Designing a nanobody against a DUF1858 domain-containing protein

The target is a DUF1858 domain-containing protein from a Candidatus Woesearchaeota archaeon, possibly a single domain of it: MAEKITKDMKIGEVVQKHPETALVMTSHGLHCVGCQIAAFESIEQGCKGHGMDDKQIDEMIKEMNKAVEEEDKNKE

The starting nanobody, numbered sequentially rather than by an antibody scheme, is: QVQLVESGGGLAQAGGSLRLSCAASGRTDSIAVDAWFRQPPGKEREFVAAGIVSRGRTYYADSVKGRFTISRDNAKNTVYLQMNSLKPEDTAVYYCAAARRLNTLGDEDYDYWGQGTQVTVSS

The two are predicted to dock like this:
Amino acid sequence: MAEKITKDMKIGEVVQKHPETALVMTSHGLHCVGCQIAAFESIEQGCKGHGMDDKQIDEMIKEMNKAVEEEDKNKE
Amino acid sequence: QVQLVESGGGLAQAGGSLRLSCAASGRTDSIAVDAWFRQPPGKEREFVAAGIVSRGRTYYADSVKGRFTISRDNAKNTVYLQMNSLKPEDTAVYYCAAARRLNTLGDEDYDYWGQGTQVTVSS
Repeated sequence: MAEKITKDMKIGEVVQKHPETALVMTSHGLHCVGCQIAAFESIEQGCKGHGMDDKQIDEMIKEMNKAVEEEDKNKE
Repeated sequence: QVQLVESGGGLAQAGGSLRLSCAASGRTDSIAVDAWFRQPPGKEREFVAAGIVSRGRTYYADSVKGRFTISRDNAKNTVYLQMNSLKPEDTAVYYCAAARRLNTLGDEDYDYWGQGTQVTVSS
């Protein structure tokens, strides 16, 4: 079964385990031209640093989990 | 190696449309992600759109959702950005980019870049 992603998980670990989630985060504004994304920040920390509120973070997390679920089905 | 060449830029009126093309040559079978970025005047380069080659899944920045569409013609190794309902704030140099890996959080994760094509939208 695919592991569910939560906002307290670290960005670097989530992207390494589920590379398909990187573009979801980028589309929601978690991208940084010329800056370093801290691999040890949680998703919540990164999102709040970019001005996202709790509702926006929850919507992104839902989309990330959907992407993981869809990728797991394609691997079967 | 992969080479990317943009075309289709130019001048448009607000409310108008343009279609950008990104022709890829070389060893393109290793590309996992196609993307478009743009750099507005005096601003940092920003993400516009991306597509996952193997899945056909697409992603858009909030500022362009519903107006721009990324697509790919695999037979021609060409990626398109259809830009509708153009606004003056869409004025920028547009870059196509490609990555060999899905884990692309920033522009440093993209392996190949075009030279850019200017898009200017007047009111």

All structures and effects of sequence changes here are inferred from computer predictions, not measured.

Suppose we can only afford variants predicted to improve binding. Does R57N+Y59S qualify? It doesn't; predicted binding falls sharply from the starting design, our current lead. In the binder's CDR2 loop, Tyr59 rests against the target's helical Leu23 and Val24, while Arg57 only grazes Ala67, Glu70 and Asn74. The variant cannot be placed reliably on the target. Serine may be too small to cover that hydrophobic patch, though either replacement could be responsible.

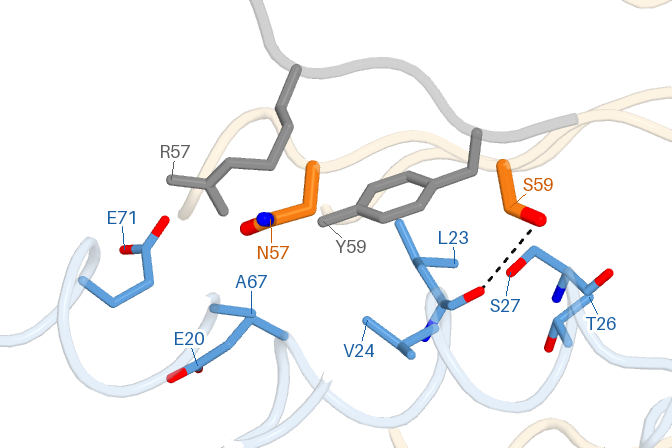
Y59S and R57N near the target's Leu23, Val24 and Ala67, with old side chains gray, new ones orange and target residues blue. These views use one predicted model apiece and draw its polar contacts as dashes; only those that persist from model to model count as bonds in the text.

What's the verdict on I52L+L105Y? Unfavorable: predicted binding is much weaker. The binder's Ile52, in CDR2, touches the target's Leu23, and Leu105, in CDR3, nestles among the target's Val15, Ala22, Met25 and Ile37. Those nonpolar neighbors may suit an aliphatic chain better than a rigid ring with a hydroxyl, but there is no dependable bound structure to check.

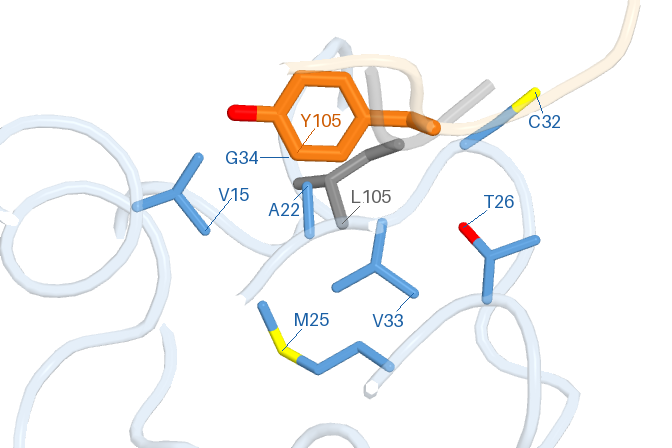
L105Y beside the target's Val15, Ala22 and Met25.

Would I52L+Y59H hurt the binder's grip? Yes, it is predicted to weaken it. Both original side chains lie against the target's Leu23, and their replacements' contacts are uncertain. Leucine branches differently from isoleucine, and histidine is smaller and more polar than tyrosine, so either might fit less well.

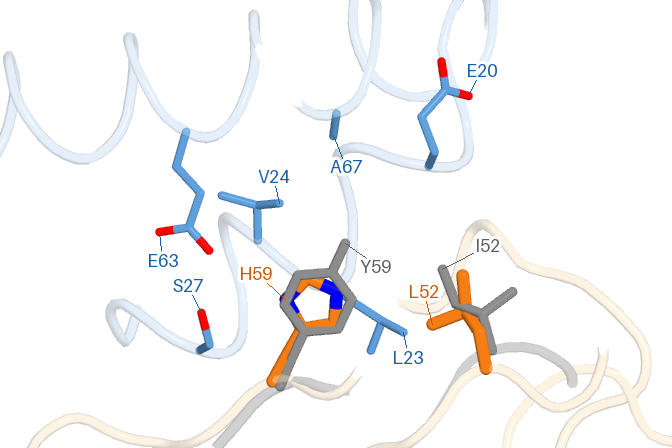
Y59H and I52L near the target's Glu20, Leu23 and Val24.

Should A50G+D107Y be avoided? Not necessarily; predicted binding is about the same. Ala50 in CDR2 touches the target's Leu23, and Asp107 in CDR3 touches the target's Val33, whereas neither replacement keeps a steady contact. The binder's Ile52 also leaves Leu23, but its Arg57 gains a salt bridge to the target's Glu71, which may offset the losses. The current lead stays.

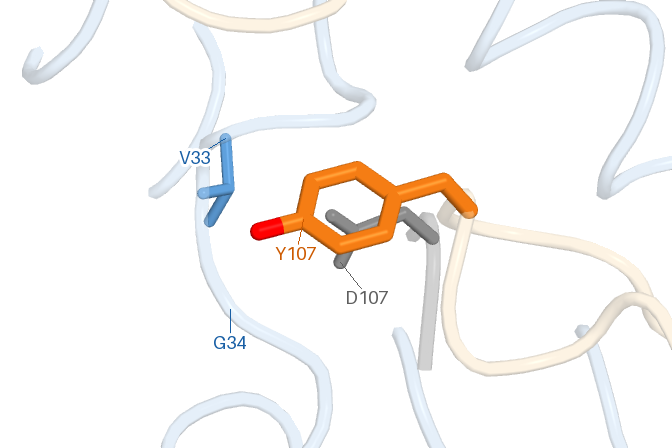
D107Y near the target's Val33 and Gly34.

What does N103P+L105V do to binding? It weakens it greatly, by prediction, and leaves no trustworthy binding position. In CDR3, Asn103 lies against the target's Pro19. Proline there could constrain the loop, while valine at 105 may fall short of the hydrophobic residues that leucine reaches.

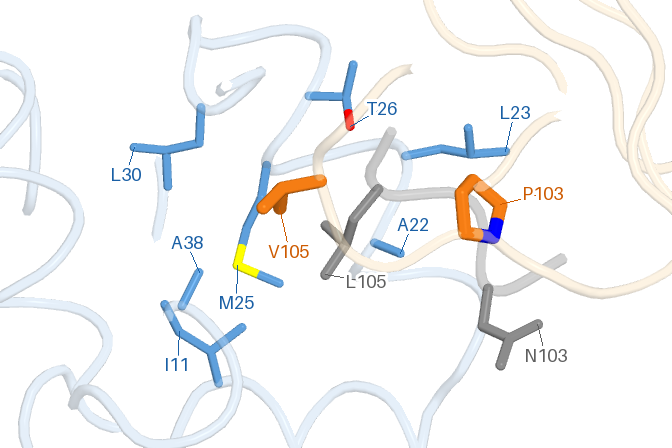
L105V and N103P near the target's Ala22, Met25 and Thr26.

If only predicted gains count, does R55Q+L102F+L105N qualify? It doesn't; expected binding drops steeply. In the current lead, Arg55 of CDR2 forms a salt bridge with the target's Glu71 and touches Asn74, and Leu102 of CDR3 meets the target's Pro19 and Glu20. Glutamine gives up the charge, and asparagine offers a polar amide to the nonpolar site around 105. With no reliable structure, phenylalanine's own effect stays hidden.

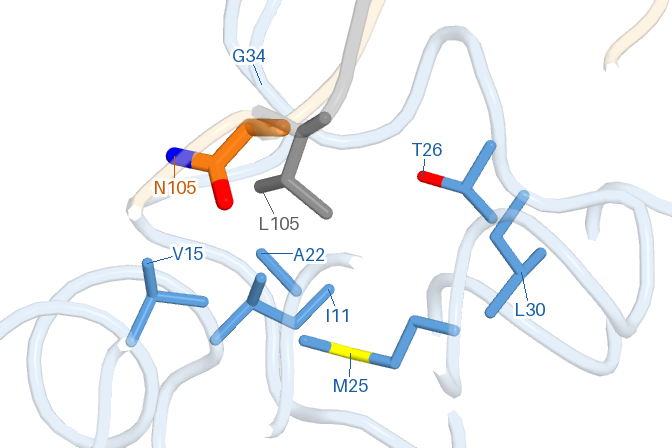
L105N beside the target's Val15, Ala22 and Met25.

What's the verdict on R55N+Y59T? Unfavorable: much weaker predicted binding, with no settled placement. Asparagine at 55 cannot form the salt bridge to the target's Glu71, and threonine at 59 offers far less surface to Leu23 and Val24. Either loss could account for the result.

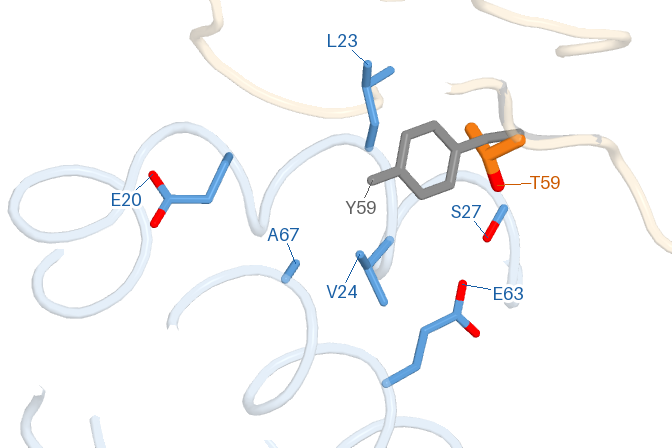
Y59T laid onto the earlier design's pose, near the target's Leu23, Val24 and Glu63.

Would R57K+L102W hurt the binder's grip? No, it is predicted to improve it. Where Arg57 merely brushes the target, Lys57 forms a salt bridge with Glu70. Trp102 keeps leucine's contacts with Pro19 and Glu20 and extends to Glu71, while the binder's Asn103 picks up the target's Val15. A better-placed charge and a broader ring may both help, though their shares cannot be separated. This variant becomes the current lead.

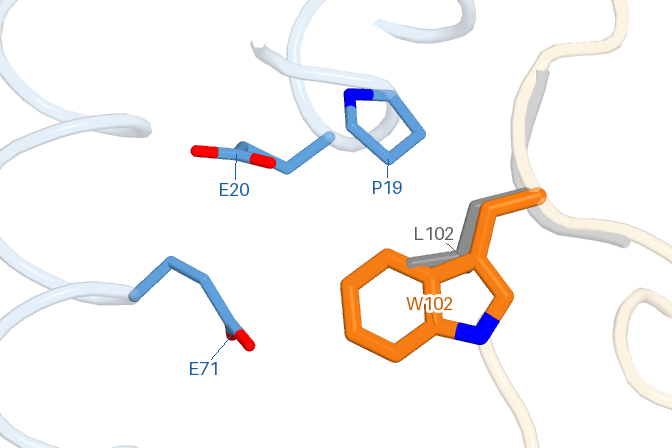
L102W beside the target's Pro19, Glu20 and Glu71.

Should T104V+L105M be avoided? Not necessarily; it is predicted to be neutral. In CDR3, Thr104's backbone hydrogen bond to the target's Thr26 gives way to a contact between Val104 and Leu23. Met105 loses Val15 but keeps Ala22, Met25 and the backbone hydrogen bond to Thr26 that Leu105 makes in the current lead. Flexible, nonpolar methionine seems a fair substitute for leucine, but neither replacement is kept from this variant.

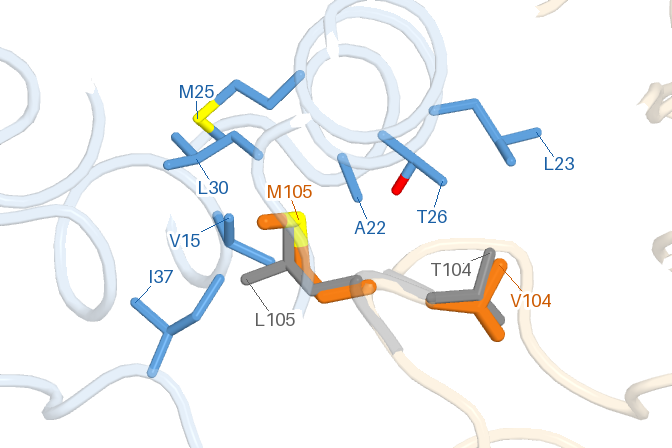
L105M and T104V near the target's Ala22, Leu23, Met25 and Thr26.

What does Y59H+T104S do to binding? It causes a large predicted loss, and the binder's position becomes uncertain. Serine could in principle keep Thr104's hydrogen bond to the target's Thr26, since that uses the backbone. Suspicion therefore leans toward losing Tyr59's cover over Leu23 and Val24, without clearing serine.

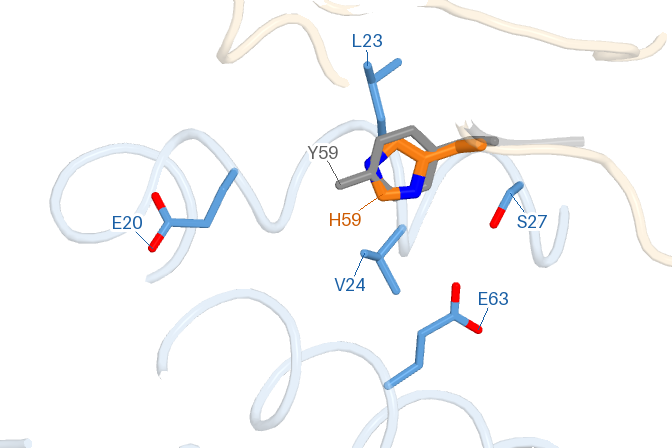
Y59H near the target's Leu23, Val24 and Ser27.

On a budget reserved for predicted improvements, does T104V+L105Y qualify? It doesn't; modelled binding goes down. Val104 again trades the Thr26 hydrogen bond for contact with Leu23. Tyr105 keeps Ala22, Met25 and its backbone bond to Thr26, and exchanges Val15 for Ile37; the binder's Asn103 also loses Val15. This differs from the neutral T104V+L105M only at 105, so tyrosine fares worse than methionine there, perhaps because its ring displaces the loop.

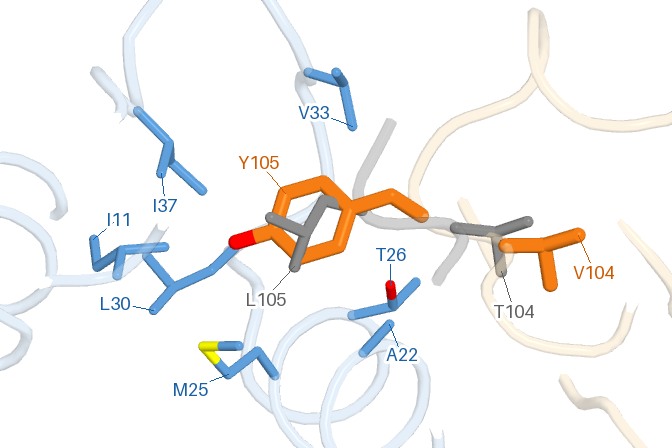
L105Y and T104V near the target's Ala22, Met25 and Ile37.

What's the verdict on V33F+Y59H? Unfavorable: predicted binding is far weaker. The binder's Val33, in CDR1, shares the target's Leu23 with Tyr59. Phenylalanine might crowd that spot while histidine covers it less well, though the variant's placement is too doubtful to show either.

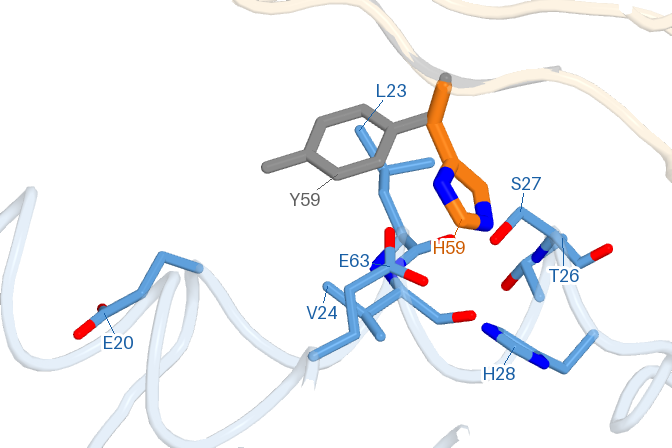
Y59H laid onto the earlier design's pose, near the target's Glu20, Leu23 and Val24.

Would R55K+Y59W+L105H hurt the binder's grip? Yes, severely, according to the prediction, which finds no convincing bound arrangement. Lysine keeps the charge facing the target's Glu71 but has less reach, tryptophan changes the ring's shape over Leu23 and Val24, and histidine brings polarity to Ala22 and Met25. Any of the three could matter.

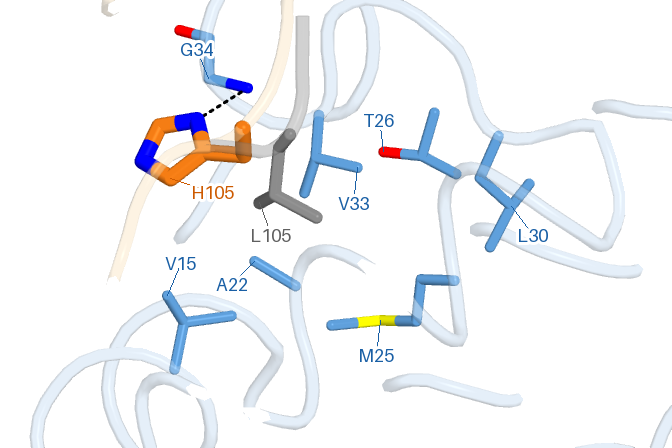
L105H beside the target's Val15, Ala22 and Met25.

Should I52F+N103D+L105M be avoided? No, it boosts predicted binding. Phe52 keeps isoleucine's contact with the target's Leu23 and adds Glu20. Asp103 holds Pro19 but loses Val15, and Met105 holds Ala22 and Met25 but loses Val15 and the Thr26 hydrogen bond. The larger ring at 52 is a plausible source of the gain, but with these losses the contacts explain it only partly. All three replacements enter the current lead.

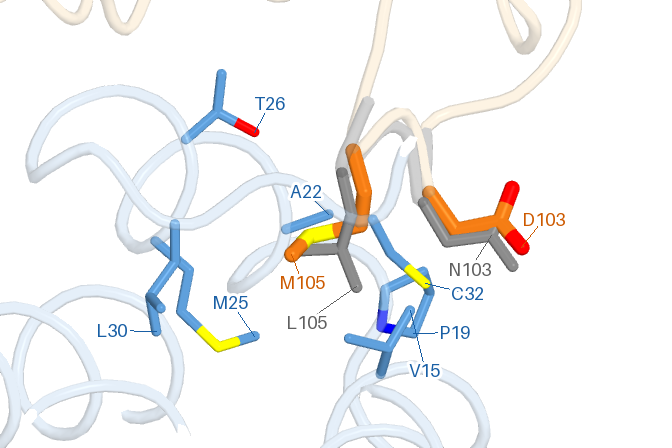
L105M and N103D near the target's Pro19, Ala22 and Met25.

What does Y59N+M105A do to binding? It weakens predicted binding drastically. Tyr59 now touches the target's Glu63 as well as Leu23 and Val24, and Met105 lies on Ala22 and Met25. Shrinking both probably leaves two hydrophobic patches poorly covered, although the new contacts cannot be established.

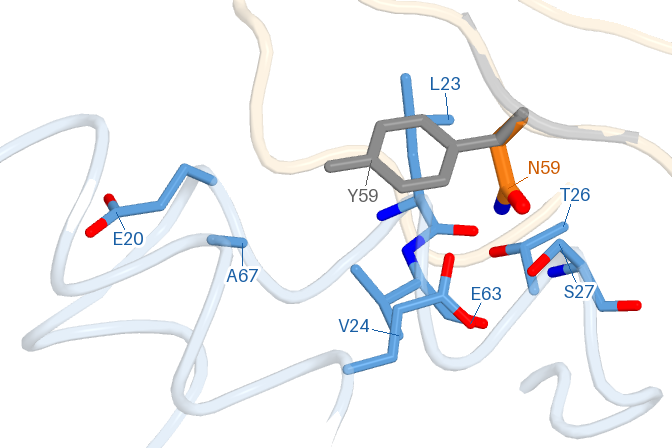
Y59N laid onto the earlier design's pose, near the target's Leu23, Val24 and Glu63.

If a variant must raise predicted binding to earn its place, does Y59I+G106A qualify? It doesn't; the expected drop is large and the placement unreliable. Isoleucine is hydrophobic but lacks tyrosine's flat ring and hydroxyl, so greasiness alone may not satisfy Leu23, Val24 and Glu63. Gly106 in CDR3 has no steady target contact, yet alanine there could restrict the loop's shape.

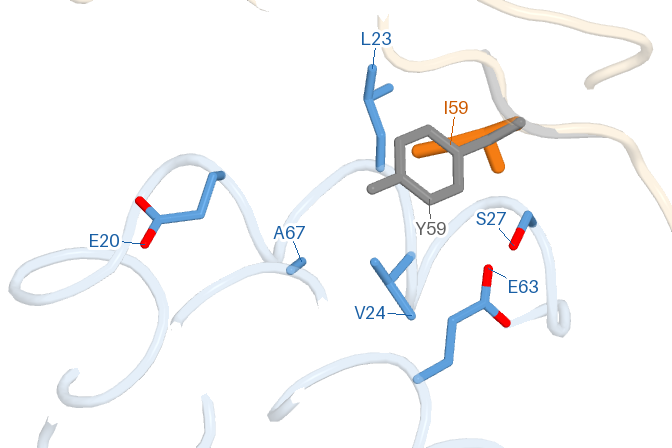
Y59I laid onto the earlier design's pose, near the target's Leu23, Val24 and Glu63.

What's the verdict on V33I+T104V? Favorable: stronger predicted binding. The binder's Ile33 keeps valine's contact with the target's Leu23, and its extra carbon may fit more snugly. Val104 gives up threonine's backbone hydrogen bond to Thr26 and only skims Ala22, Leu23 and Thr26. The contacts offer no clear explanation, and neither replacement can take sole credit. Both join the current lead.

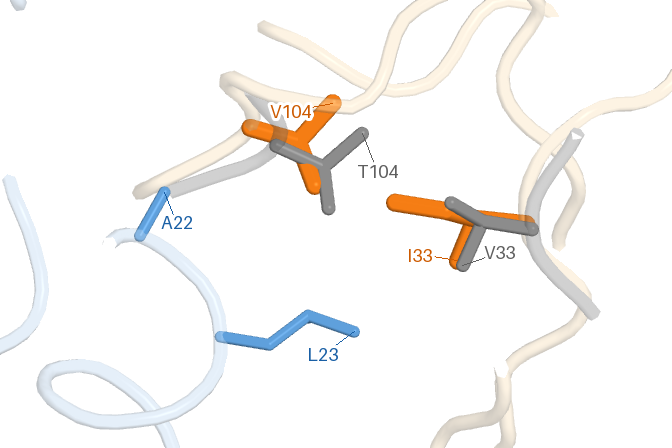
T104V and V33I beside the target's Ala22 and Leu23.

Would R55I+M105Y hurt the binder's grip? Yes, predicted binding falls a long way, with no dependable structure. Isoleucine cannot keep Arg55's salt bridge to the target's Glu71. Met105 now meets Ala22, Met25 and Leu30 and bonds through its backbone to Thr26, a setting that may again suit tyrosine poorly.

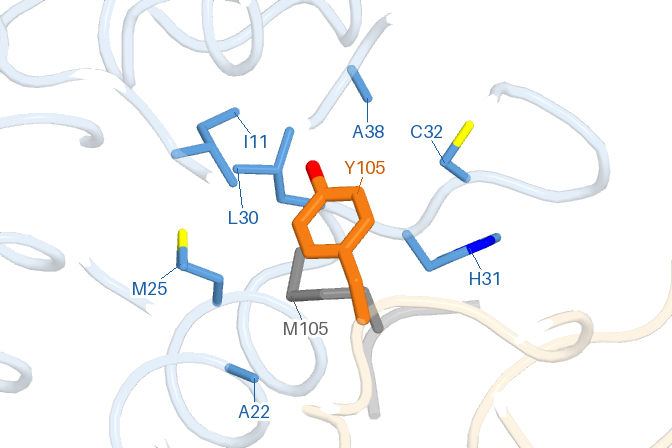
M105Y near the target's Ala22, Met25 and Leu30.

The best design overall carries V33I+I52F+R57K+L102W+N103D+T104V+L105M. It is predicted to bind far better than the start, with moderate confidence in its interface: QVQLVESGGGLAQAGGSLRLSCAASGRTDSIAIDAWFRQPPGKEREFVAAGFVSRGKTYYADSVKGRFTISRDNAKNTVYLQMNSLKPEDTAVYYCAAARRWDVMGDEDYDYWGQGTQVTVSS

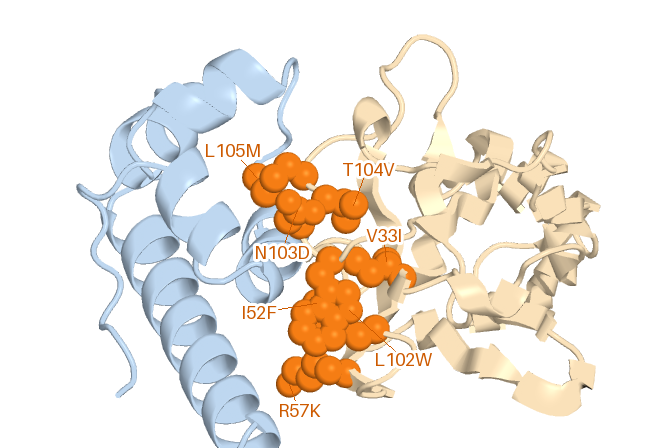
The whole final complex, with the target pale blue, the binder pale orange and side chains that differ from the start as orange spheres.

What does this target want from a binder? The predictions favor nonpolar cover around its Leu23, supplied by the binder's Ile33, Ala50, Phe52 and Tyr59, with framework Phe47 alongside on the target's Thr26, Ser27 and His31. They favor a broad ring, Trp102, over the target's Pro19, Glu20 and Glu71, and leucine or methionine at 105 against Ala22 and Met25. The binder's Asp103 touches the target's Val15 and Pro19, though nothing shows that its charge helps. Positive charge suits the acidic helix: Arg55 pairs with the target's Glu71, while Lys57's bridge to Glu70 is not a steady feature of the final model.

The predictions argue against replacing Tyr59 or Arg55, and against small, polar or aromatic side chains at 105. Every such variant has weaker predicted binding, but each carries several replacements, so these are recurring patterns rather than isolated effects.